A protein surface built mostly of loops poses a mixed chemical problem: its nonpolar side chains invite burial, but the backbone groups and charges among them need new partners if water is displaced. The site considered here, on bacterial glucarate dehydratase, was such a surface, and the binder was a helical miniprotein of 66 residues. All structures and binding effects were computed, and would need experiments to confirm them.

Target sequence: MPGPSTIVDISVAAIQGQLPAPVIFGDWVMKQREFVVVRLRTQSGHEGWSFTLTRDGACAEQIRKSIAPVYIGTDVGDRVKTFKTAKGRSYGSHSAGVGLRALSQVDLAAWDAAAKIADKSIAEFLGGTTAPMPATAIVGYPPALMNPQQIGDQVKGLYAAGWRRFKAPMGVTLDESEARLRAARRNAPDAWLGTDLVWMFSDVDAAAAYANRLADLNMGCIEDIFPPGNARKLAELRKRVPMPIWQGDEQGGSYYPEALIMAGSVDRVRVDLTCMGGITGGRAIIDECLAAGVDFGPHMFAHVHSQVFSAWGFSDKPVEWGVPWSGVDPYADSLVQPEIIKGGLMKPLPAKPGFGDMINREWALSQPHQDPDHILD

Starting binder: MTEAERIQAEGDKIQAEADKLIEELKGETDPDILLKLKHLIIHLDYHIENGNVPMARLASEKIGEL

Backbone model:
Amino acid sequence: MPGPSTIVDISVAAIQGQLPAPVIFGDWVMKQREFVVVRLRTQSGHEGWSFTLTRDGACAEQIRKSIAPVYIGTDVGDRVKTFKTAKGRSYGSHSAGVGLRALSQVDLAAWDAAAKIADKSIAEFLGGTTAPMPATAIVGYPPALMNPQQIGDQVKGLYAAGWRRFKAPMGVTLDESEARLRAARRNAPDAWLGTDLVWMFSDVDAAAAYANRLADLNMGCIEDIFPPGNARKLAELRKRVPMPIWQGDEQGGSYYPEALIMAGSVDRVRVDLTCMGGITGGRAIIDECLAAGVDFGPHMFAHVHSQVFSAWGFSDKPVEWGVPWSGVDPYADSLVQPEIIKGGLMKPLPAKPGFGDMINREWALSQPHQDPDHILD
Amino acid sequence: MTEAERIQAEGDKIQAEADKLIEELKGETDPDILLKLKHLIIHLDYHIENGNVPMARLASEKIGEL
Repeated sequence: MPGPSTIVDISVAAIQGQLPAPVIFGDWVMKQREFVVVRLRTQSGHEGWSFTLTRDGACAEQIRKSIAPVYIGTDVGDRVKTFKTAKGRSYGSHSAGVGLRALSQVDLAAWDAAAKIADKSIAEFLGGTTAPMPATAIVGYPPALMNPQQIGDQVKGLYAAGWRRFKAPMGVTLDESEARLRAARRNAPDAWLGTDLVWMFSDVDAAAAYANRLADLNMGCIEDIFPPGNARKLAELRKRVPMPIWQGDEQGGSYYPEALIMAGSVDRVRVDLTCMGGITGGRAIIDECLAAGVDFGPHMFAHVHSQVFSAWGFSDKPVEWGVPWSGVDPYADSLVQPEIIKGGLMKPLPAKPGFGDMINREWALSQPHQDPDHILD
Repeated sequence: MTEAERIQAEGDKIQAEADKLIEELKGETDPDILLKLKHLIIHLDYHIENGNVPMARLASEKIGEL
């Protein structure tokens, strides 16, 4: 007795977007970005879609094996209950990592479908409205090919175009990393300037020494300093550096954000709804931050975060954007309207049902599929 | 003289020029220079393999700046 809102199909593929140049941090050499794409279909013919990075994990297989079977046959109106059921069936594999990323993707697709059935944008469906959001320009990729003068020129051009927030990853060496930030600062003296340390440090003394070399730059943050896990080490670093500390990228569920908050590790918890619990599970991370008086902000995926954060009343949390000028991330090709972010501001997306069909499906489905036996057509 | 053959020939020329530059750095002991060289070689190989002549040339030029 399937009603019109019954989920009848969940199809998923991993696709491999070729990078135009390698991105290298330590032993991590990225030559491509692998994405997972989910299509959830209801009896009524409405479709929910979701899209994120797999981080080379078996995300599509996890969806097919242990997530989709829990959702198929359920009413998409019950998606919050179904999310809890799916998580509860395997706390060992659905609480973090690949399993939570997989669960997050199905949750987002379910919300997209539900909003489409209701003929509402996701913002309206959540009971809110959209608003313009500030945007941070991600600059300086790839590090090996972007010396201090080149990042300075990149920032100068964006600043002239109205951008006032910039974040750059580490360069190849510590000295070049500092020189790149100094060049960025010279070309944007009054802008917010942060740096992503890409989990490259393991020693508190070394991280503090580097961070203190930047003390005169009025840094808006240092981000992702140590590999995830040791919140106490990060709390110790925070006592020894003059700039805000951001961490928590892609490390969702109940344990890591809570550990960061409890230990006093960060000035901002990083939130990515595409892999940290979707709409259903990801709100809890924000609620914990609010309860503790700890700031938070989105990681990438502006097509999701701009709409949901606006609807929840957090339009002051900048989205991140770098894809049109970076040349190293096919993410621009993955969206239908990347130009809606101009001059440091993301305009509200048009009020179309669901997430507004921002995923460029033609591009996504034309990319090499990681598993030729599982094609999303 | 297809476009693919022209790209291959230009890639071979760039590789030969880069090999000479890399040989000039053989005695280098500065760990920062060696790290930059490691990254640039990865870029060079990638762009030559993918036929991206402008980016391969850029990687080779950056090796020469070390």

The binder's second helix made most of the initial contacts. Its Leu35, Lys36 and His39 lay against target Val172, while its Ile42, His43 and Tyr46 gathered around target Pro22. From the third helix, Lys62 reached target Leu145 and Gln150. Each round applied swaps to the working design, the best binder so far, and they were carried forward only if the prediction improved.

Round 1 introduced Lys38Leu and His47Tyr, and predicted affinity fell sharply. Binder Lys38 had formed a salt bridge with target Asp27, and binder His47 had rested on target Ala21. Leucine cannot pair with a carboxylate, and tyrosine may have crowded the loop, but the variant had no reliable modelled position in which to check either idea.

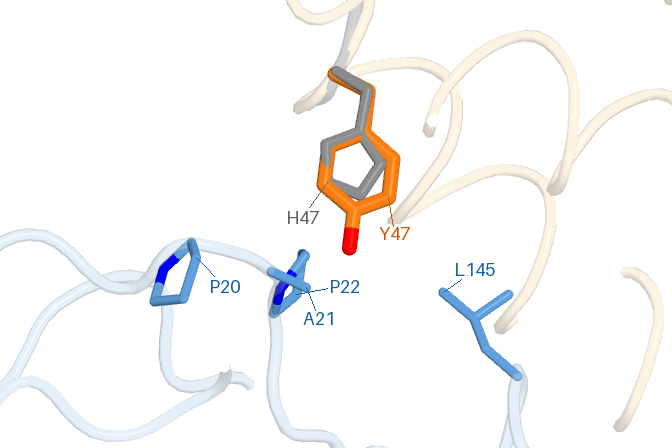
His47Tyr overlaid on the earlier design's pose, with the old side chain gray, the new one orange, and target Pro20, Ala21, Pro22 and Leu145 blue. Here and below, any dashes link polar atoms that lie close in one sampled model; a bond that most other predictions lack is treated as absent in the text.

In round 2, the Lys36Arg and His39Gln variant looked like a worse binder than the working design in the prediction. Binder Lys36 had paired with target Glu176, and binder His39 had fitted between target Ile24 and Val172. The new contacts were uncertain, though reshaping the charged group or removing the flat ring could have spoiled the fit.

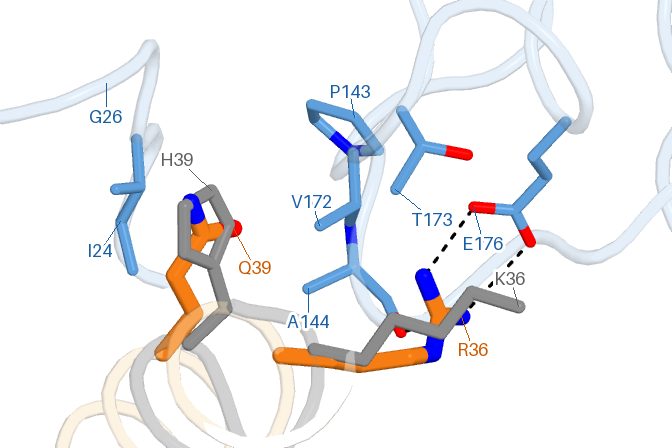
Lys36Arg and His39Gln near target Ile24, Val172, Thr173 and Glu176.

After Asp32Arg, Leu58Phe and Lys62Arg in round 3, computed affinity was much lower. Binder Asp32 had sat near the like charge of target Asp175, so arginine might have relieved a repulsion. However, binder positions 58 and 62, both beside target Leu145, grew bulkier at the same time. With no dependable model of the complex, the cause remained open.

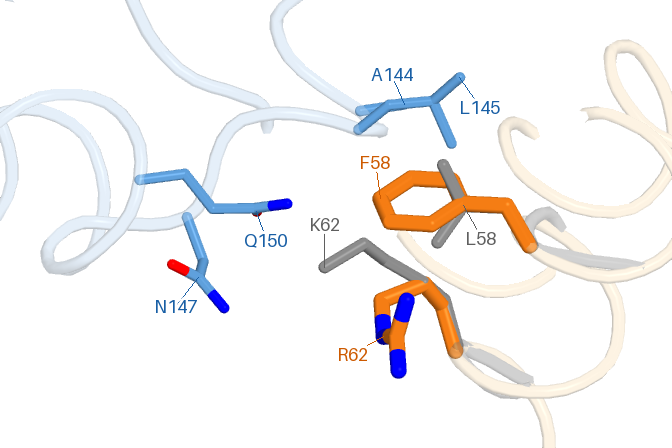
Lys62Arg and Leu58Phe overlaid on the earlier pose, beside target Leu145, Asn147 and Gln150.

Following Lys36Arg and Leu40Asp in round 4, the complex was predicted to be far less stable. Binder Leu40 had covered the methyl group of target Ala144. Burying a carboxylate there would cost hydration without supplying a countercharge, a plausible penalty, although the variant could not be placed with confidence and Arg36 may have contributed.

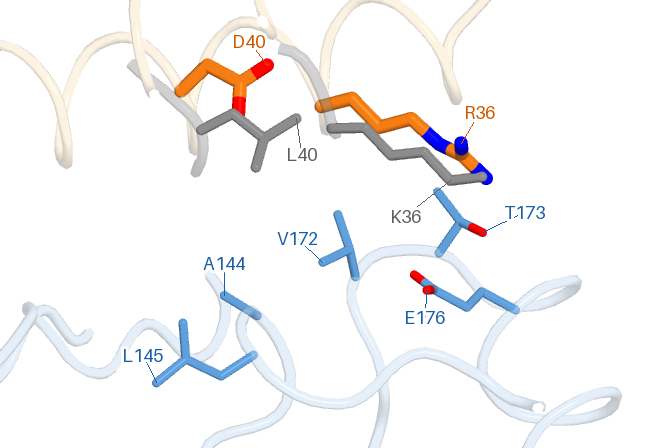
Lys36Arg and Leu40Asp near target Ala144, Val172 and Glu176.

When the binder took on His39Gln and His43Ser in round 5, its engagement was expected to be severely impaired. Binder His43 had hydrogen-bonded to the backbone of target Pro22 and touched target Pro142 and Leu145. No clear binding geometry emerged, but serine was probably too short to span these loops, compounding any cost at position 39.

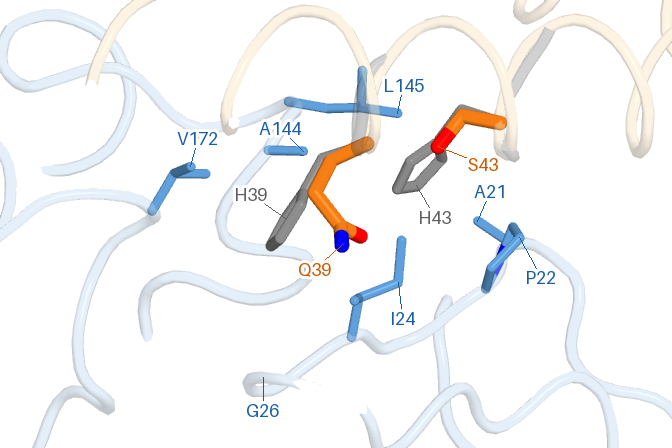
His43Ser and His39Gln overlaid on the earlier pose, among target Pro22, Ile24, Leu145 and Val172.

After His43Gln and Lys62Leu in round 6, the binder was predicted to hold the target more tightly than the working design did. Binder Gln43 preserved the bond to the backbone of target Pro22 and still touched Leu145, while exchanging target Pro142 for Ala144. Binder Leu62 lost lysine's hydrogen bond to target Gln150 but gave target Leu145 a wholly nonpolar neighbor. Either swap might have supplied the gain, which came despite binder Tyr46 losing a backbone bond to target Lys31. Both were kept.

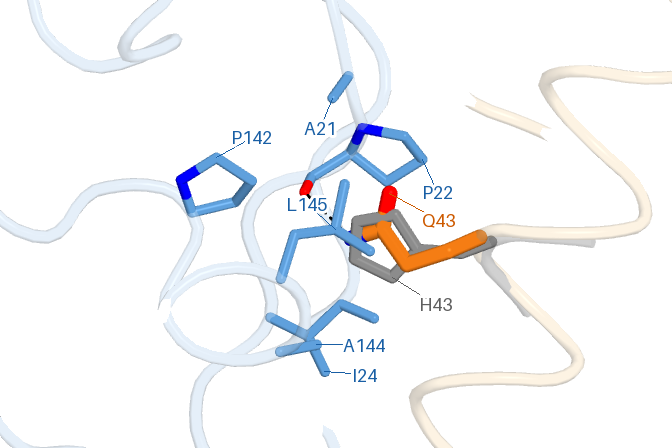
His43Gln among target Pro22, Pro142, Ala144 and Leu145.

As a result of Leu35Asp, His39Tyr and Glu65Lys in round 7, predicted affinity dropped steeply. Binder Leu35 and His39 had both covered target Val172, with the histidine now also bonding to the backbone of target Gly26; binder Glu65 had only grazed target Asn147. A charge and a larger ring beside the valine were plausible liabilities, but the new arrangement was unresolved.

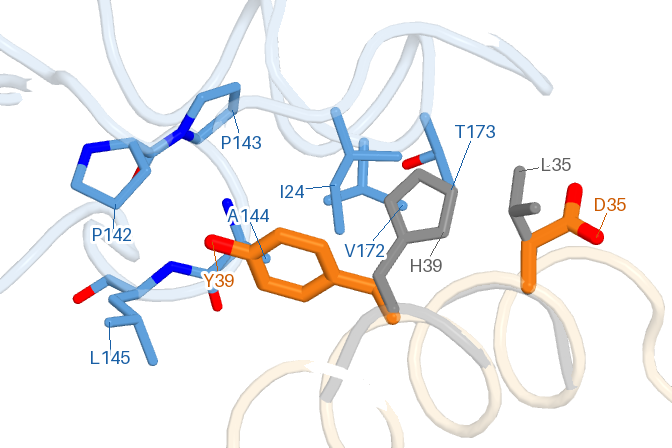
His39Tyr and Leu35Asp overlaid on the earlier pose, near target Ile24, Ala144 and Val172.

The round 8 variant, with Lys36Val, Gln43His and Tyr46Phe, was modelled as a much worse binder than the working design. Valine could not maintain the salt bridge to target Glu176, and phenylalanine lacked the hydroxyl with which binder Tyr46 had presumably bonded to the backbone of target Leu19. Position 43 simply reverted. No trustworthy structure was available to help separate these effects.

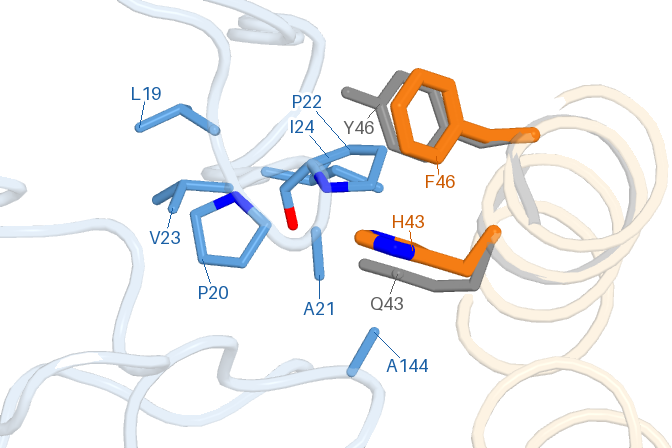
Gln43His and Tyr46Phe overlaid on the earlier pose, beside target Leu19, Ala21, Pro22 and Ala144.

After Gly11Leu, Met55Asn and Leu58Asn in round 9, computed affinity was higher. Binder Leu58 had scarcely reached the target, whereas Asn58 hydrogen-bonded to target Gln150 and the backbone of Leu145. An amide can both donate and accept hydrogen bonds, which probably suited this edge. Binder Asn55 gave up methionine's contact with target Trp325, and binder Leu11 made no lasting contact, though it may have steadied the first helix. All three entered the working design, their separate contributions unknown.

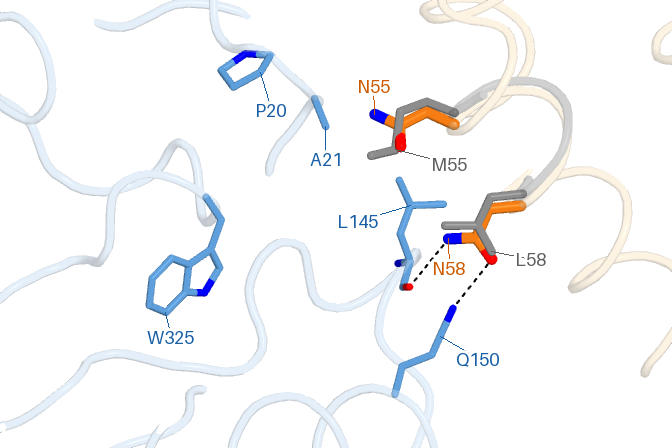
Leu58Asn and Met55Asn near target Pro20, Leu145, Gln150 and Trp325.

Following Leu35Lys and Gln43Asp in round 10, the predicted complex was much less stable. Its geometry was uncertain, but chemistry suggested two problems. Lysine brought a charge to the position that had covered target Val172, and aspartate, shorter than glutamine and lacking a side-chain donor, was ill equipped to keep the bond to the carbonyl of target Pro22.

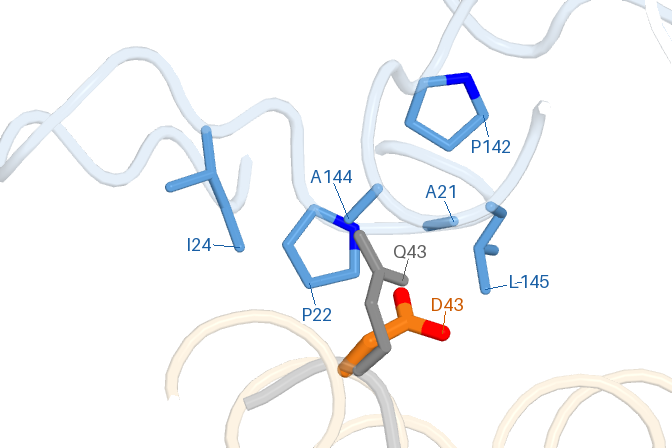
Gln43Asp among target Pro22, Ile24, Ala144 and Leu145.

With Tyr46Ile and Asn50Leu in round 11, engagement was expected to suffer greatly. Both original binder residues had hydrogen-bonded to target Gln18, and the tyrosine had also bonded to the backbone of target Leu19 while lying across Ala21, Pro22 and Lys31. The variant found no convincing placement, perhaps because aliphatic side chains could replace neither those bonds nor the broad ring.

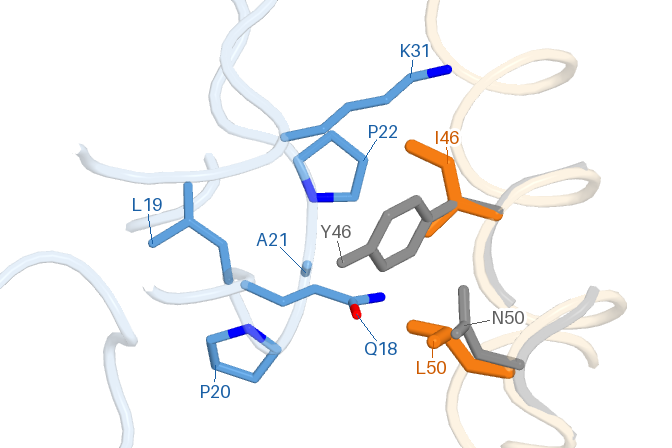
Tyr46Ile and Asn50Leu overlaid on the earlier pose, beside target Gln18, Leu19, Pro22 and Lys31.

After Asp32Glu and Lys36Arg in round 12, the binder was predicted to hold on more loosely than the working design. Binder Glu32 gained a hydrogen bond to target Thr173 but remained near the negative charge of target Asp175. Binder Arg36 still touched target Val172 and Thr173, yet lost the salt bridge to Glu176. Conserving a charge had not conserved its pairing, which may explain the decline.

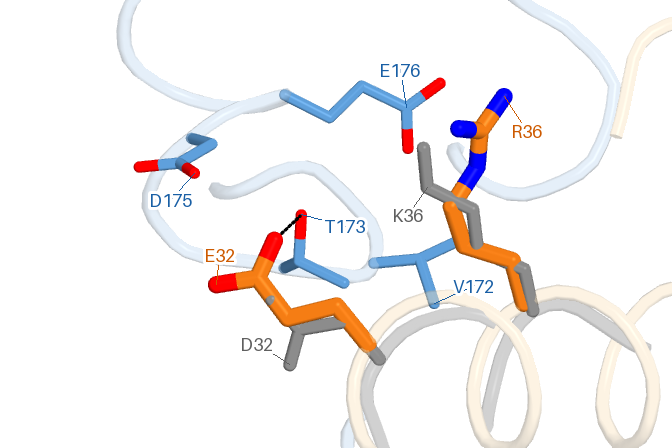
Lys36Arg and Asp32Glu beside target Val172, Thr173, Asp175 and Glu176.

As a result of Ile33Thr and His47Ala in round 13, predicted affinity increased. Neither new residue made steady contact with the target, and histidine's contact with target Ala21 disappeared. Elsewhere, binder Tyr46 settled against target Leu19 and Pro20, and binder Asn55 bonded to that proline's backbone. The small alanine may have let its neighbors approach the loop, although it was never tested alone. Both swaps were retained, even though binder Lys38 lost its salt bridge to target Asp27 and binder His39 its bond to target Gly26.

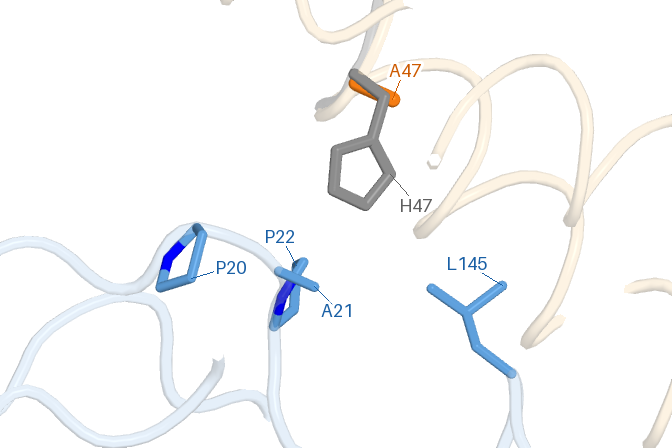
His47Ala near target Pro20, Ala21, Pro22 and Leu145.

In round 14, the Ala59Met and Glu65Asp variant looked, by computation, like a far worse binder than the working design. Binder Met59 made fuller contact with target Leu145, but binder Asn55 lost its packing there and Asn58 its backbone bond, suggesting that methionine had displaced them. Meanwhile, the shorter binder Asp65 failed to keep the hydrogen bond that glutamate had by then formed with target Asn147.

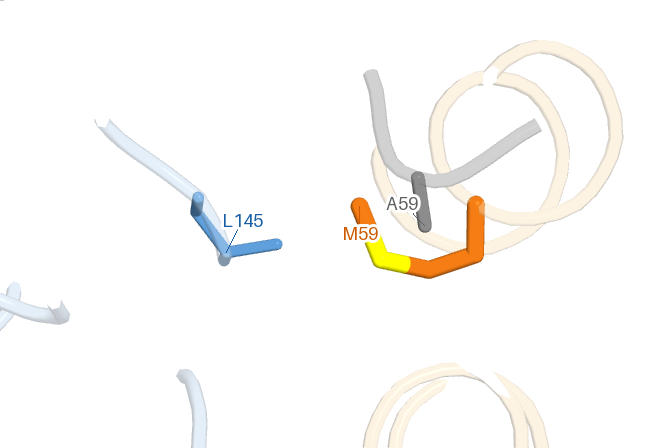
Ala59Met beside target Leu145.

After Leu35Tyr and Gln43Leu in round 15, modelled affinity was much lower. Binder Tyr35 stayed on target Val172 and added a backbone bond to target Gly26. Binder Leu43 extended its packing to target Ile24 but could not hydrogen-bond to target Pro22. Covering that carbonyl without giving it a partner may have been costly, though the bulkier tyrosine could share responsibility.

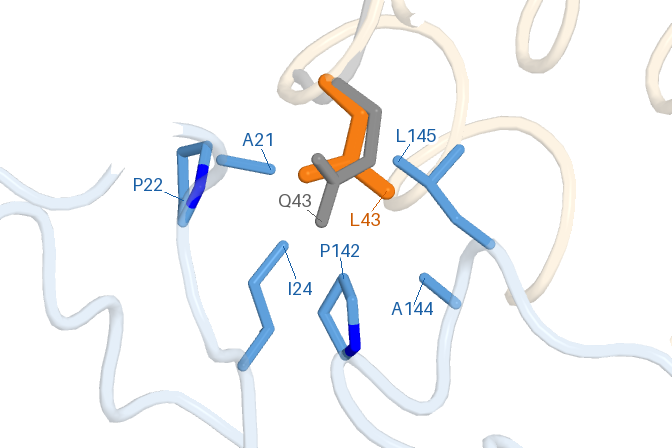
Gln43Leu among target Pro22, Ile24, Ala144 and Leu145.

Following His39Asn, Asn55Lys and Leu62Met in round 16, the complex was predicted to be less stable. Binder Asn39 and Met62 retained their predecessors' packing partners, but Lys55 moved onto target Ala21 and lost the backbone bond to target Pro20. Binder Tyr46 also lost packing against target Leu19 and Pro20, and binder Glu65 its bond to target Asn147. These losses apparently outweighed a restored salt bridge between binder Lys38 and target Asp27.

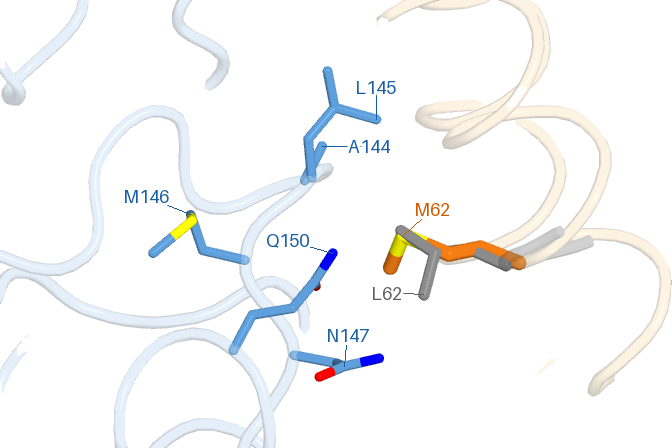
Leu62Met near target Leu145, Asn147 and Gln150.

The best design overall was therefore that of round 13, carrying Gly11Leu, Ile33Thr, His43Gln, His47Ala, Met55Asn, Leu58Asn and Lys62Leu. Its interface was modelled with confidence, and it was predicted to bind far better than the starting design.

Final binder: MTEAERIQAELDKIQAEADKLIEELKGETDPDTLLKLKHLIIQLDYAIENGNVPNARNASELIGEL

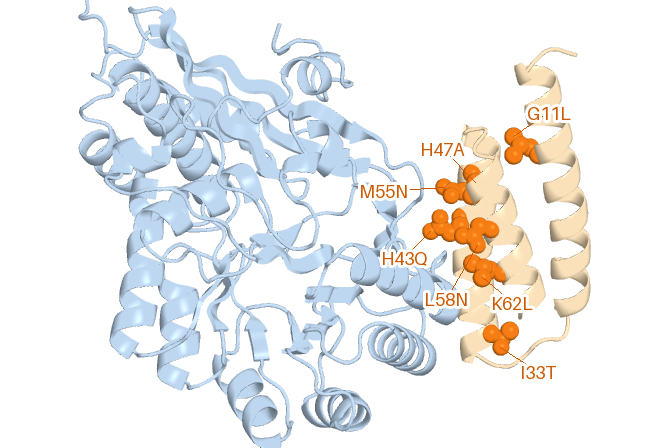
The final complex, with the target pale blue, the binder pale orange, and side chains that differ from the start as orange spheres.

For this target, the predictions favored nonpolar packing interleaved with hydrogen bonds to loop backbones. On the binder's second helix, that meant Leu35 and His39 over target Val172, Lys36 paired with target Glu176, and a nonpolar Ile42, never varied, against target Pro22, Ile24 and Val29. It also meant a long, neutral donor, Gln43, at target Pro22, and the ring and hydroxyl of Tyr46 along the same loop, with a small residue at 47. On the third helix, Leu62 covered target Leu145, while the polar Asn55, Asn58 and Glu65 bonded to the target's Pro20, Leu145, Gln150 and Asn147. Because swaps always came in groups, individual preferences remained inferences. The predictions nevertheless argued against charges at binder positions 35 and 40, arginine at 36, replacing His39 or Tyr46, short or purely nonpolar side chains at 43, and extra bulk at 47 or 59.